Interviewer: The target is a DUF2470 domain-containing protein from Nocardioidaceae.

Its sequence is: MIADDLLVRIATHANDEHQADLCRSLSARLGLRPRHIVGVRLSHLTEESVDVSWITLDGGHHVTFRFPETAATPDEVLEQLGRVLTGSRC

The starting minibinder, 77 residues long, is: PTLRELIAERRGLLAAILGSPDERERERLARRARRVARRVQVAARRGGASAEMVRTMGEILTRQIKKHMREAAEANQ

This is the structural model for those sequences.
Amino acid sequence: MIADDLLVRIATHANDEHQADLCRSLSARLGLRPRHIVGVRLSHLTEESVDVSWITLDGGHHVTFRFPETAATPDEVLEQLGRVLTGSRC
Amino acid sequence: PTLRELIAERRGLLAAILGSPDERERERLARRARRVARRVQVAARRGGASAEMVRTMGEILTRQIKKHMREAAEANQ
């Protein structure tokens, strides 16, 4: 339903322009100090999941986060990304 | 050097890029930052990271260098 090139643009924009927000959100979800995460990369963004990679002082890490709900629109993708990156219980 | 030391060295180089008004100096700092990033990748691989993770680390580190160079150039226009 959502065009693949739009999904790529969303992830690319976040990677290029929102590093501080990504690091802060992921740090909060993982219970880490914000400075512990050096950088974050989103990849393979779909309507159902996103791959998240990050670097800490101890090395590199990779997880696929599945969205709580499948996204049907670009706005829903942004909402689901916010949920998984902040670690919202809902 | 340890992964922690390499990451710290890289952070210092990125800060120096933002603080340098001279384009040639920024380019020298960026080249050094890229060399340190390769050493981060080597250290991560030796520590057990998969080839895919090492590639991803390189992309993250390289993107950060490019962003700092762009910001420093814009600040000195």

Where do they meet?

Designer: Binder helices 1 and 3 cover target strands carrying Val38, Arg41 and Ile55, a loop bearing Leu57 and Asp58, and a polar helical patch from Asn15 to Gln19. Every structure and binding outcome here comes from computation, not measurement. Each design is compared with the best so far, the template.

Interviewer: How do R4N and R11M do together in helix 1?

Designer: They score below the start. Binder Arg4 lies against target Leu57 and pairs with Asp58, while Arg11 hydrogen-bonds to the target backbone at Arg35. The variant cannot be placed reliably, and the swaps' effects cannot be separated.

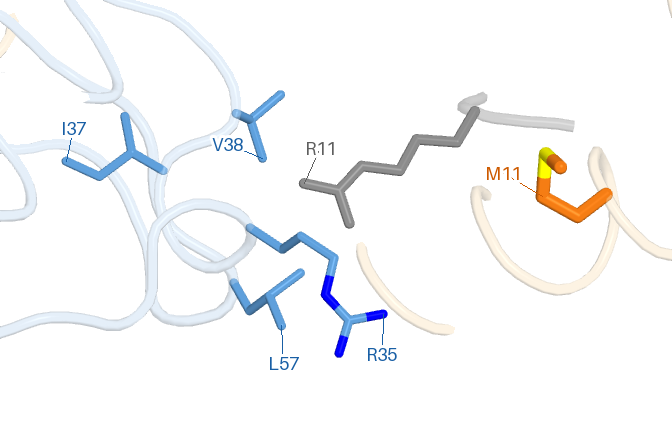
R11M overlaid on the template's pose, with the old side chain gray, the new one orange, and target Arg35, Val38 and Leu57 blue. Only one of the repeated predictions is pictured each time, with dashes for its possible hydrogen bonds; the text goes by what most predictions agree on, which may be fewer bonds.

Interviewer: What about T56L in helix 3?

Designer: It ranks lower. Binder Thr56 only grazes target Arg41 and Ser53. A larger, nonpolar leucine may suit those polar neighbours poorly, but there is no dependable pose to check.

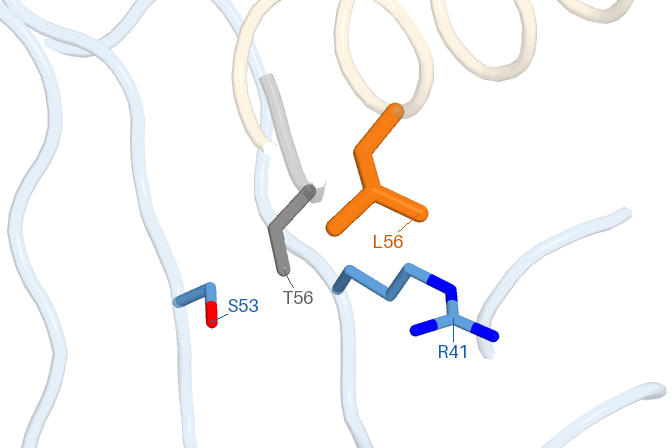
T56L beside target Arg41 and Ser53.

Interviewer: And I7F with I60K?

Designer: That design is predicted to bind worse. Binder Ile7 rests on target Val38 and Leu57, and Ile60 on Gly39, Val40, Arg41 and Ile55. Extra bulk or a buried charge could be responsible, though the new arrangement is uncertain.

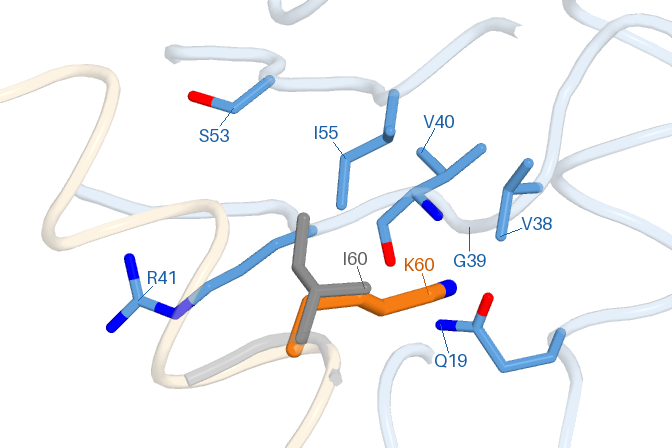
I60K overlaid on the template's pose, near target Gly39, Val40, Arg41 and Ile55.

Interviewer: What does R4M do alone?

Designer: It is predicted to be deleterious. Methionine cannot keep arginine's salt bridge to target Asp58, but without a trustworthy pose the cause stays open.

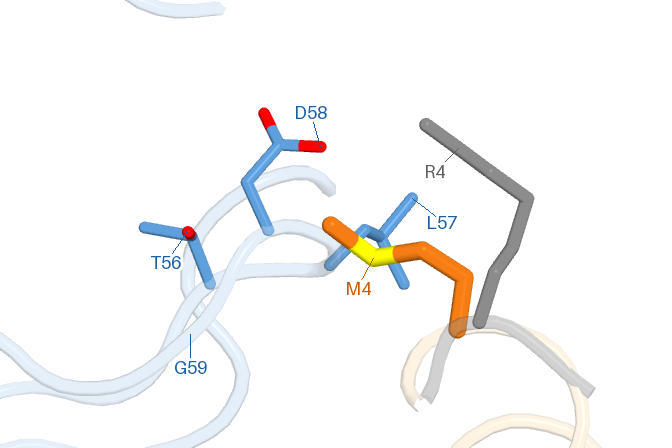
R4M overlaid on the template's pose, by target Leu57 and Asp58.

Interviewer: How does K67V fare in helix 3?

Designer: It scores far above the start and becomes the template. Lysine's salt bridge to target Glu17 gives way to a valine that just brushes Asp16. Binder Ile60 now reaches target Ser53, and binder Arg70 hydrogen-bonds to Asp16's backbone, so the gain may come from how the helix settles.

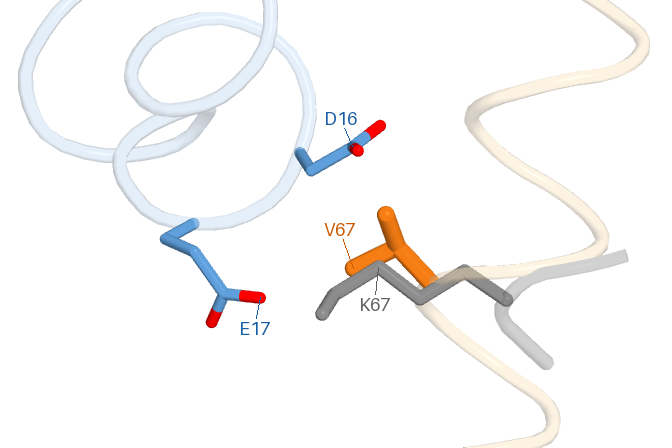
K67V with target Asp16 and Glu17.

Interviewer: And M53S plus E59G, in the same helix?

Designer: The pair ranks far lower. Binder Met53 covers target Gly60 and His61, and Glu59 forms a salt bridge with target Arg41. The variant's placement is unclear. Both swaps remove contacting atoms, and glycine can loosen a helix, so either could be costly.

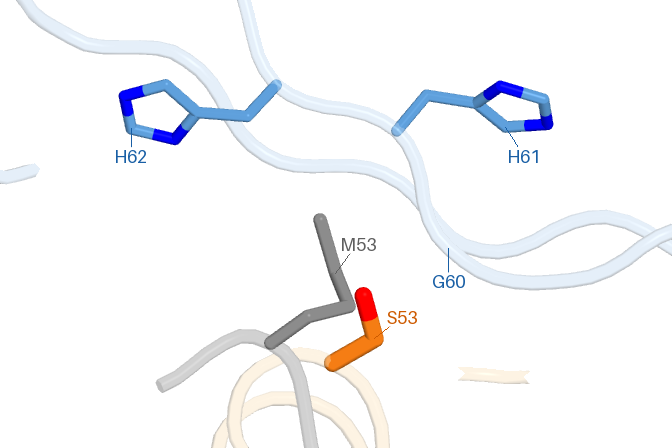
M53S near target Gly60, His61 and His62.

Interviewer: What about R63T with Q64N?

Designer: They are predicted to be beneficial, and both carry forward. Binder Arg63 touches target Asn15 and pairs with Asp16, whereas threonine only skims that patch. Asn64 keeps glutamine's hydrogen bond to the target backbone at Val38, and binder Ile60 gains target Trp54. Shorter side chains may fit more easily, though neither swap can be credited alone.

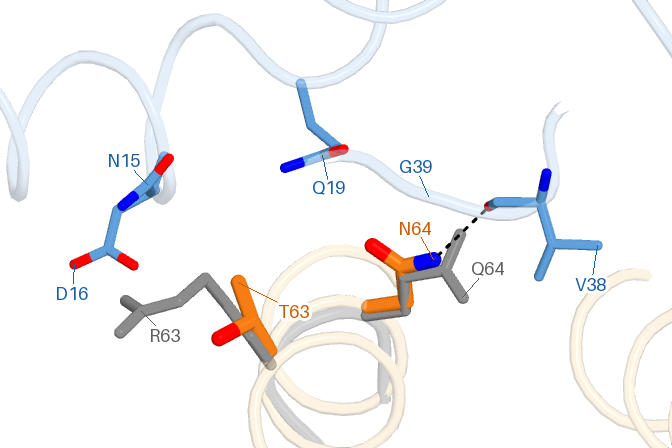
R63T and Q64N among target Asn15, Asp16, Gln19 and Val38.

Interviewer: Back in helix 1, how does R10F do?

Designer: It is expected to give a far stronger binder, and joins the template. Arginine hardly reaches target Val38, while phenylalanine packs against it, plausibly a better nonpolar match. Binder Ile7 gains target Ile55 and Thr56, and Arg11 gains Leu57, although binder Asn64 loses its bond to Val38.

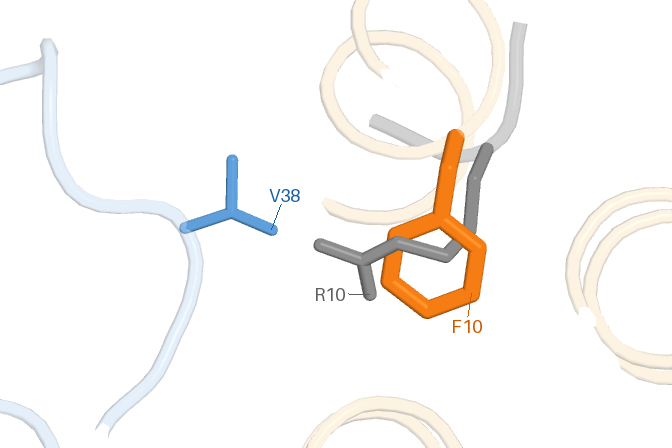
R10F beside target Val38.

Interviewer: And F10M?

Designer: It ranks about level, so Phe10 stays. Methionine makes only faint contact with target Val38, while binder Lys66 gains a salt bridge to target Asp16. The ring itself appears dispensable.

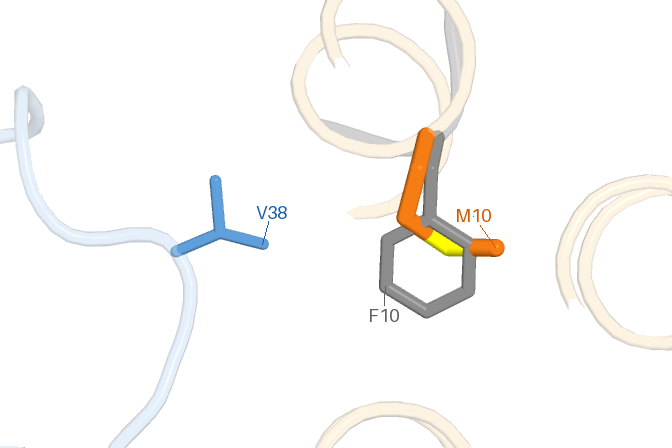
F10M beside target Val38.

Interviewer: What happens with R4P?

Designer: It is predicted to be neutral and is not kept. Proline still touches target Leu57 but loses the Asp58 salt bridge, and binder Arg11 leaves Leu57. Proline is often tolerated near a helix's beginning, which may apply here.

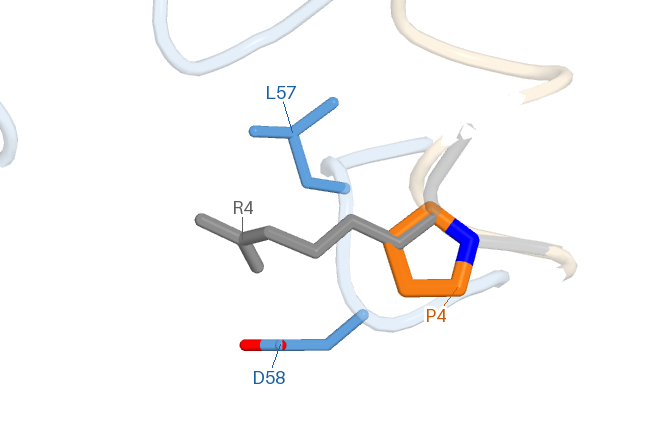
R4P with target Leu57 and Asp58.

Interviewer: How about F10I with T63Y?

Designer: That design scores far below the template. Binder Ile10 has no stable contact in place of phenylalanine's with target Val38. Tyr63 lies against target Asn15 and Asp16 and hydrogen-bonds to their backbones, but binder Asn64 and Val67 lose contacts with target Gln19. The losses may outweigh the new bonds, with either swap contributing.

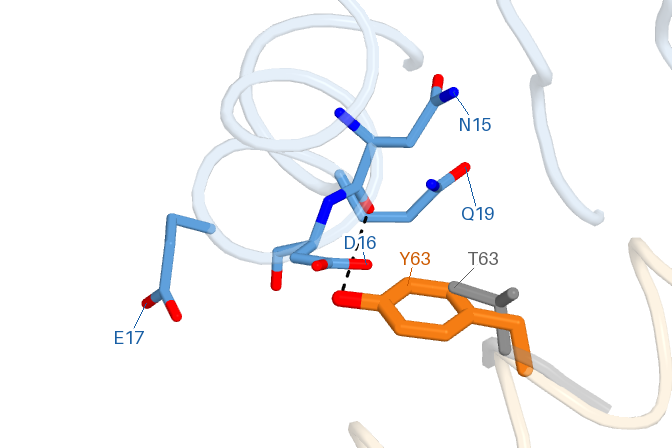
T63Y near target Asn15, Asp16, Glu17 and Gln19.

Interviewer: What does M53L do?

Designer: It scores about the same, leaving the template unchanged. Leucine keeps methionine's contact with target Gly60 but not His61, suggesting that partial nonpolar cover is enough.

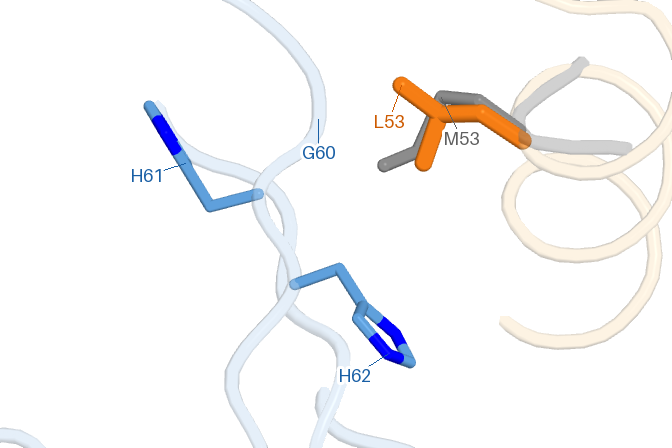
M53L near target Gly60, His61 and His62.

Interviewer: And I7H together with L61F?

Designer: The design is predicted to bind far worse. Binder His7 keeps target Thr56 and Leu57 but loses Ile55. Phe61 touches Ile55, as leucine does, and adds Val38, while binder Met57 loses target Gly59 and Gly60. Polarity at position 7 or crowding by either ring might disturb the fit.

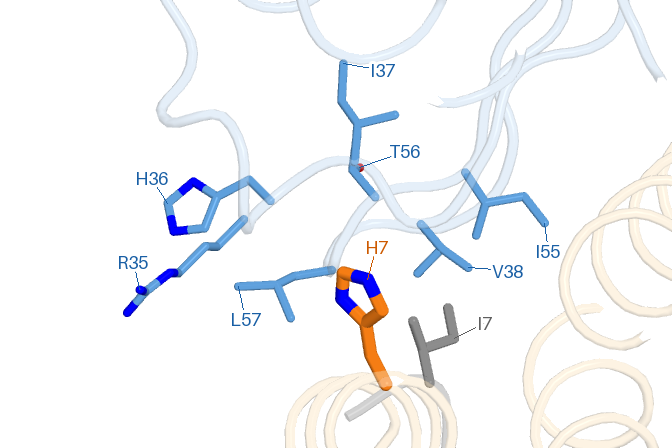
I7H among target Val38, Ile55, Thr56 and Leu57.

Interviewer: How does R4L compare?

Designer: It ranks alongside the template, which stays. Leucine retains target Leu57 without the Asp58 salt bridge, so that bridge seems optional here. The contacts do not explain why methionine scores lower in the starting design.

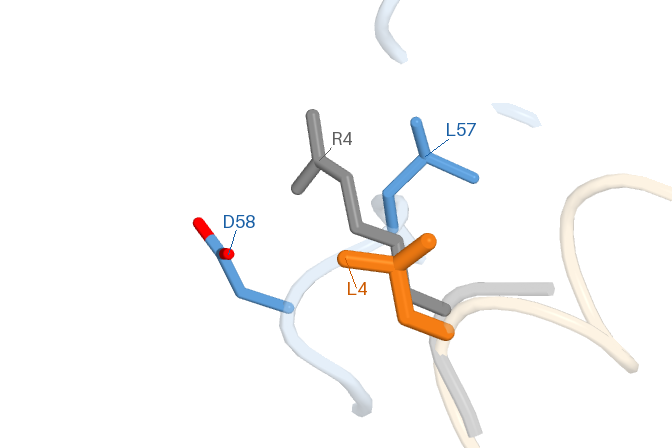
R4L with target Leu57 and Asp58.

Interviewer: What about T63I?

Designer: It is predicted to be neutral, and Thr63 remains. Isoleucine rests on target Asn15, which threonine only grazes, but the added contact brings no evident benefit.

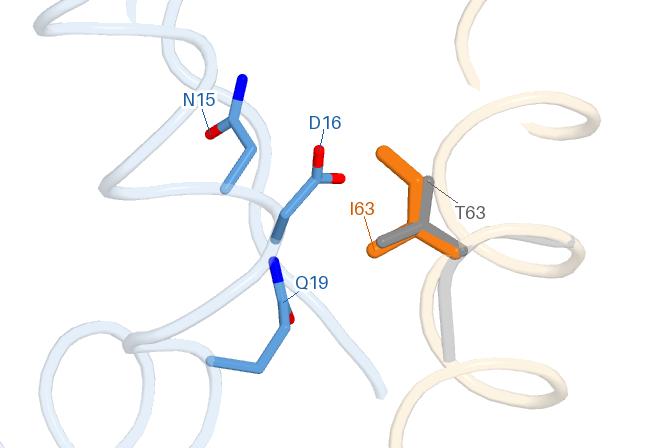
T63I near target Asn15, Asp16 and Gln19.

Interviewer: And L61I?

Designer: Predicted binding is about unchanged, so Leu61 stays. Both isomers offer nonpolar surface to target Ile55. Binder Lys66 gains a salt bridge to target Asp16, while Met57 loses target Gly59.

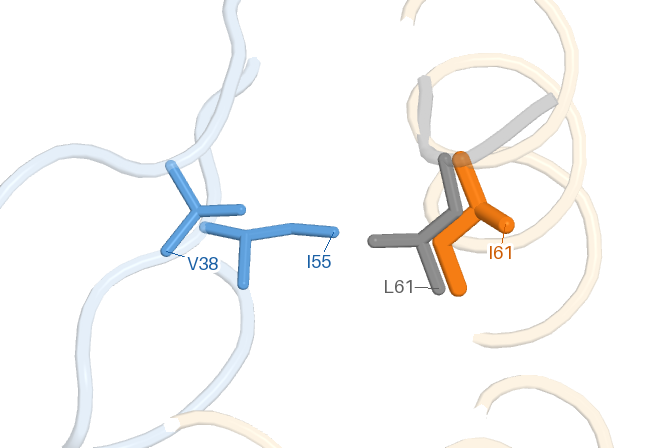
L61I beside target Val38 and Ile55.

Interviewer: How does L61V fare?

Designer: It scores level with the template and is not adopted. The shorter valine scarcely reaches target Ile55, and binder Met57 again loses Gly59. Close packing at position 61 seems unnecessary.

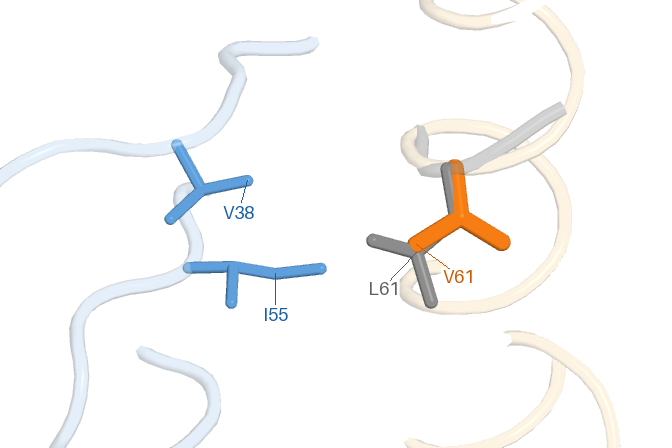
L61V beside target Val38 and Ile55.

Interviewer: What does I7Y do?

Designer: It is expected to make a far weaker binder. Tyrosine keeps isoleucine's contacts with target Ile55, Thr56 and Leu57 and adds Val38. However, binder Arg4, Arg11 and Asn64 lose their links to target Asp58, Leu57 and Gln19, respectively. The bulky ring may push the surrounding interface out of place.

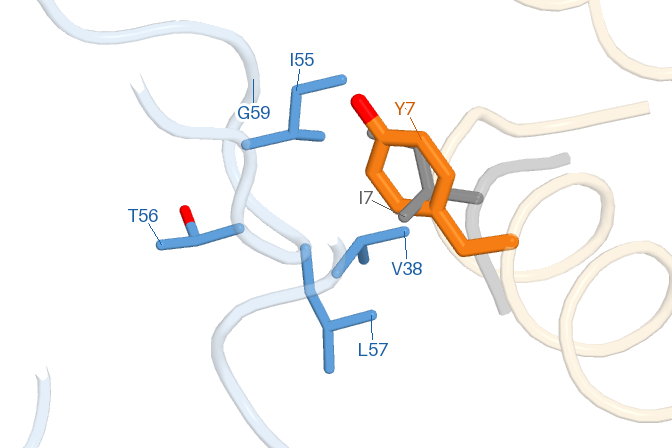
I7Y among target Val38, Ile55, Thr56 and Leu57.

Interviewer: Which design is best overall?

Designer: The one carrying R10F, R63T, Q64N and K67V, which ranks far above the start and has a confidently predicted interface.

Its sequence is: PTLRELIAEFRGLLAAILGSPDERERERLARRARRVARRVQVAARRGGASAEMVRTMGEILTTNIKVHMREAAEANQ

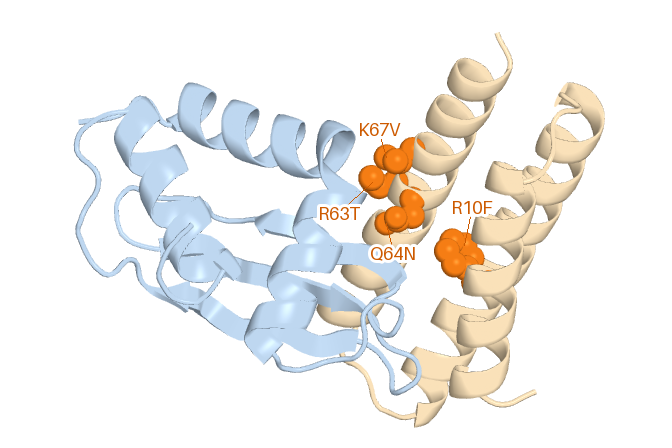
The whole final complex, with the target pale blue, the binder pale orange, and side chains that differ from the start as orange spheres.

Interviewer: So what does this target want from a binder?

Designer: The predictions favor nonpolar cover over target Val38, Ile55 and Leu57. In binder helix 1, that means a compact isoleucine at 7 and phenylalanine or methionine at 10. Position 4 accepts arginine, leucine or proline in the final template.

In helix 3, Ile60 spans the target strands, supported by Met57, methionine or leucine at 53, and leucine, isoleucine or valine at 61. Binder Glu59 and Arg70 pair with target Arg41 and Glu17. Near the target's polar helix, the predictions favor valine at 67, and threonine or isoleucine at 63 alongside Asn64.

They disfavor tyrosine at binder position 7 and, in the starting design, leucine at 56 or methionine at 4. Lysine at 60, trimming 53 and 59, and combining Ile10 with Tyr63 or His7 with Phe61 also look risky, though that evidence comes only from paired swaps. Overall fit appears to matter more than any added contact.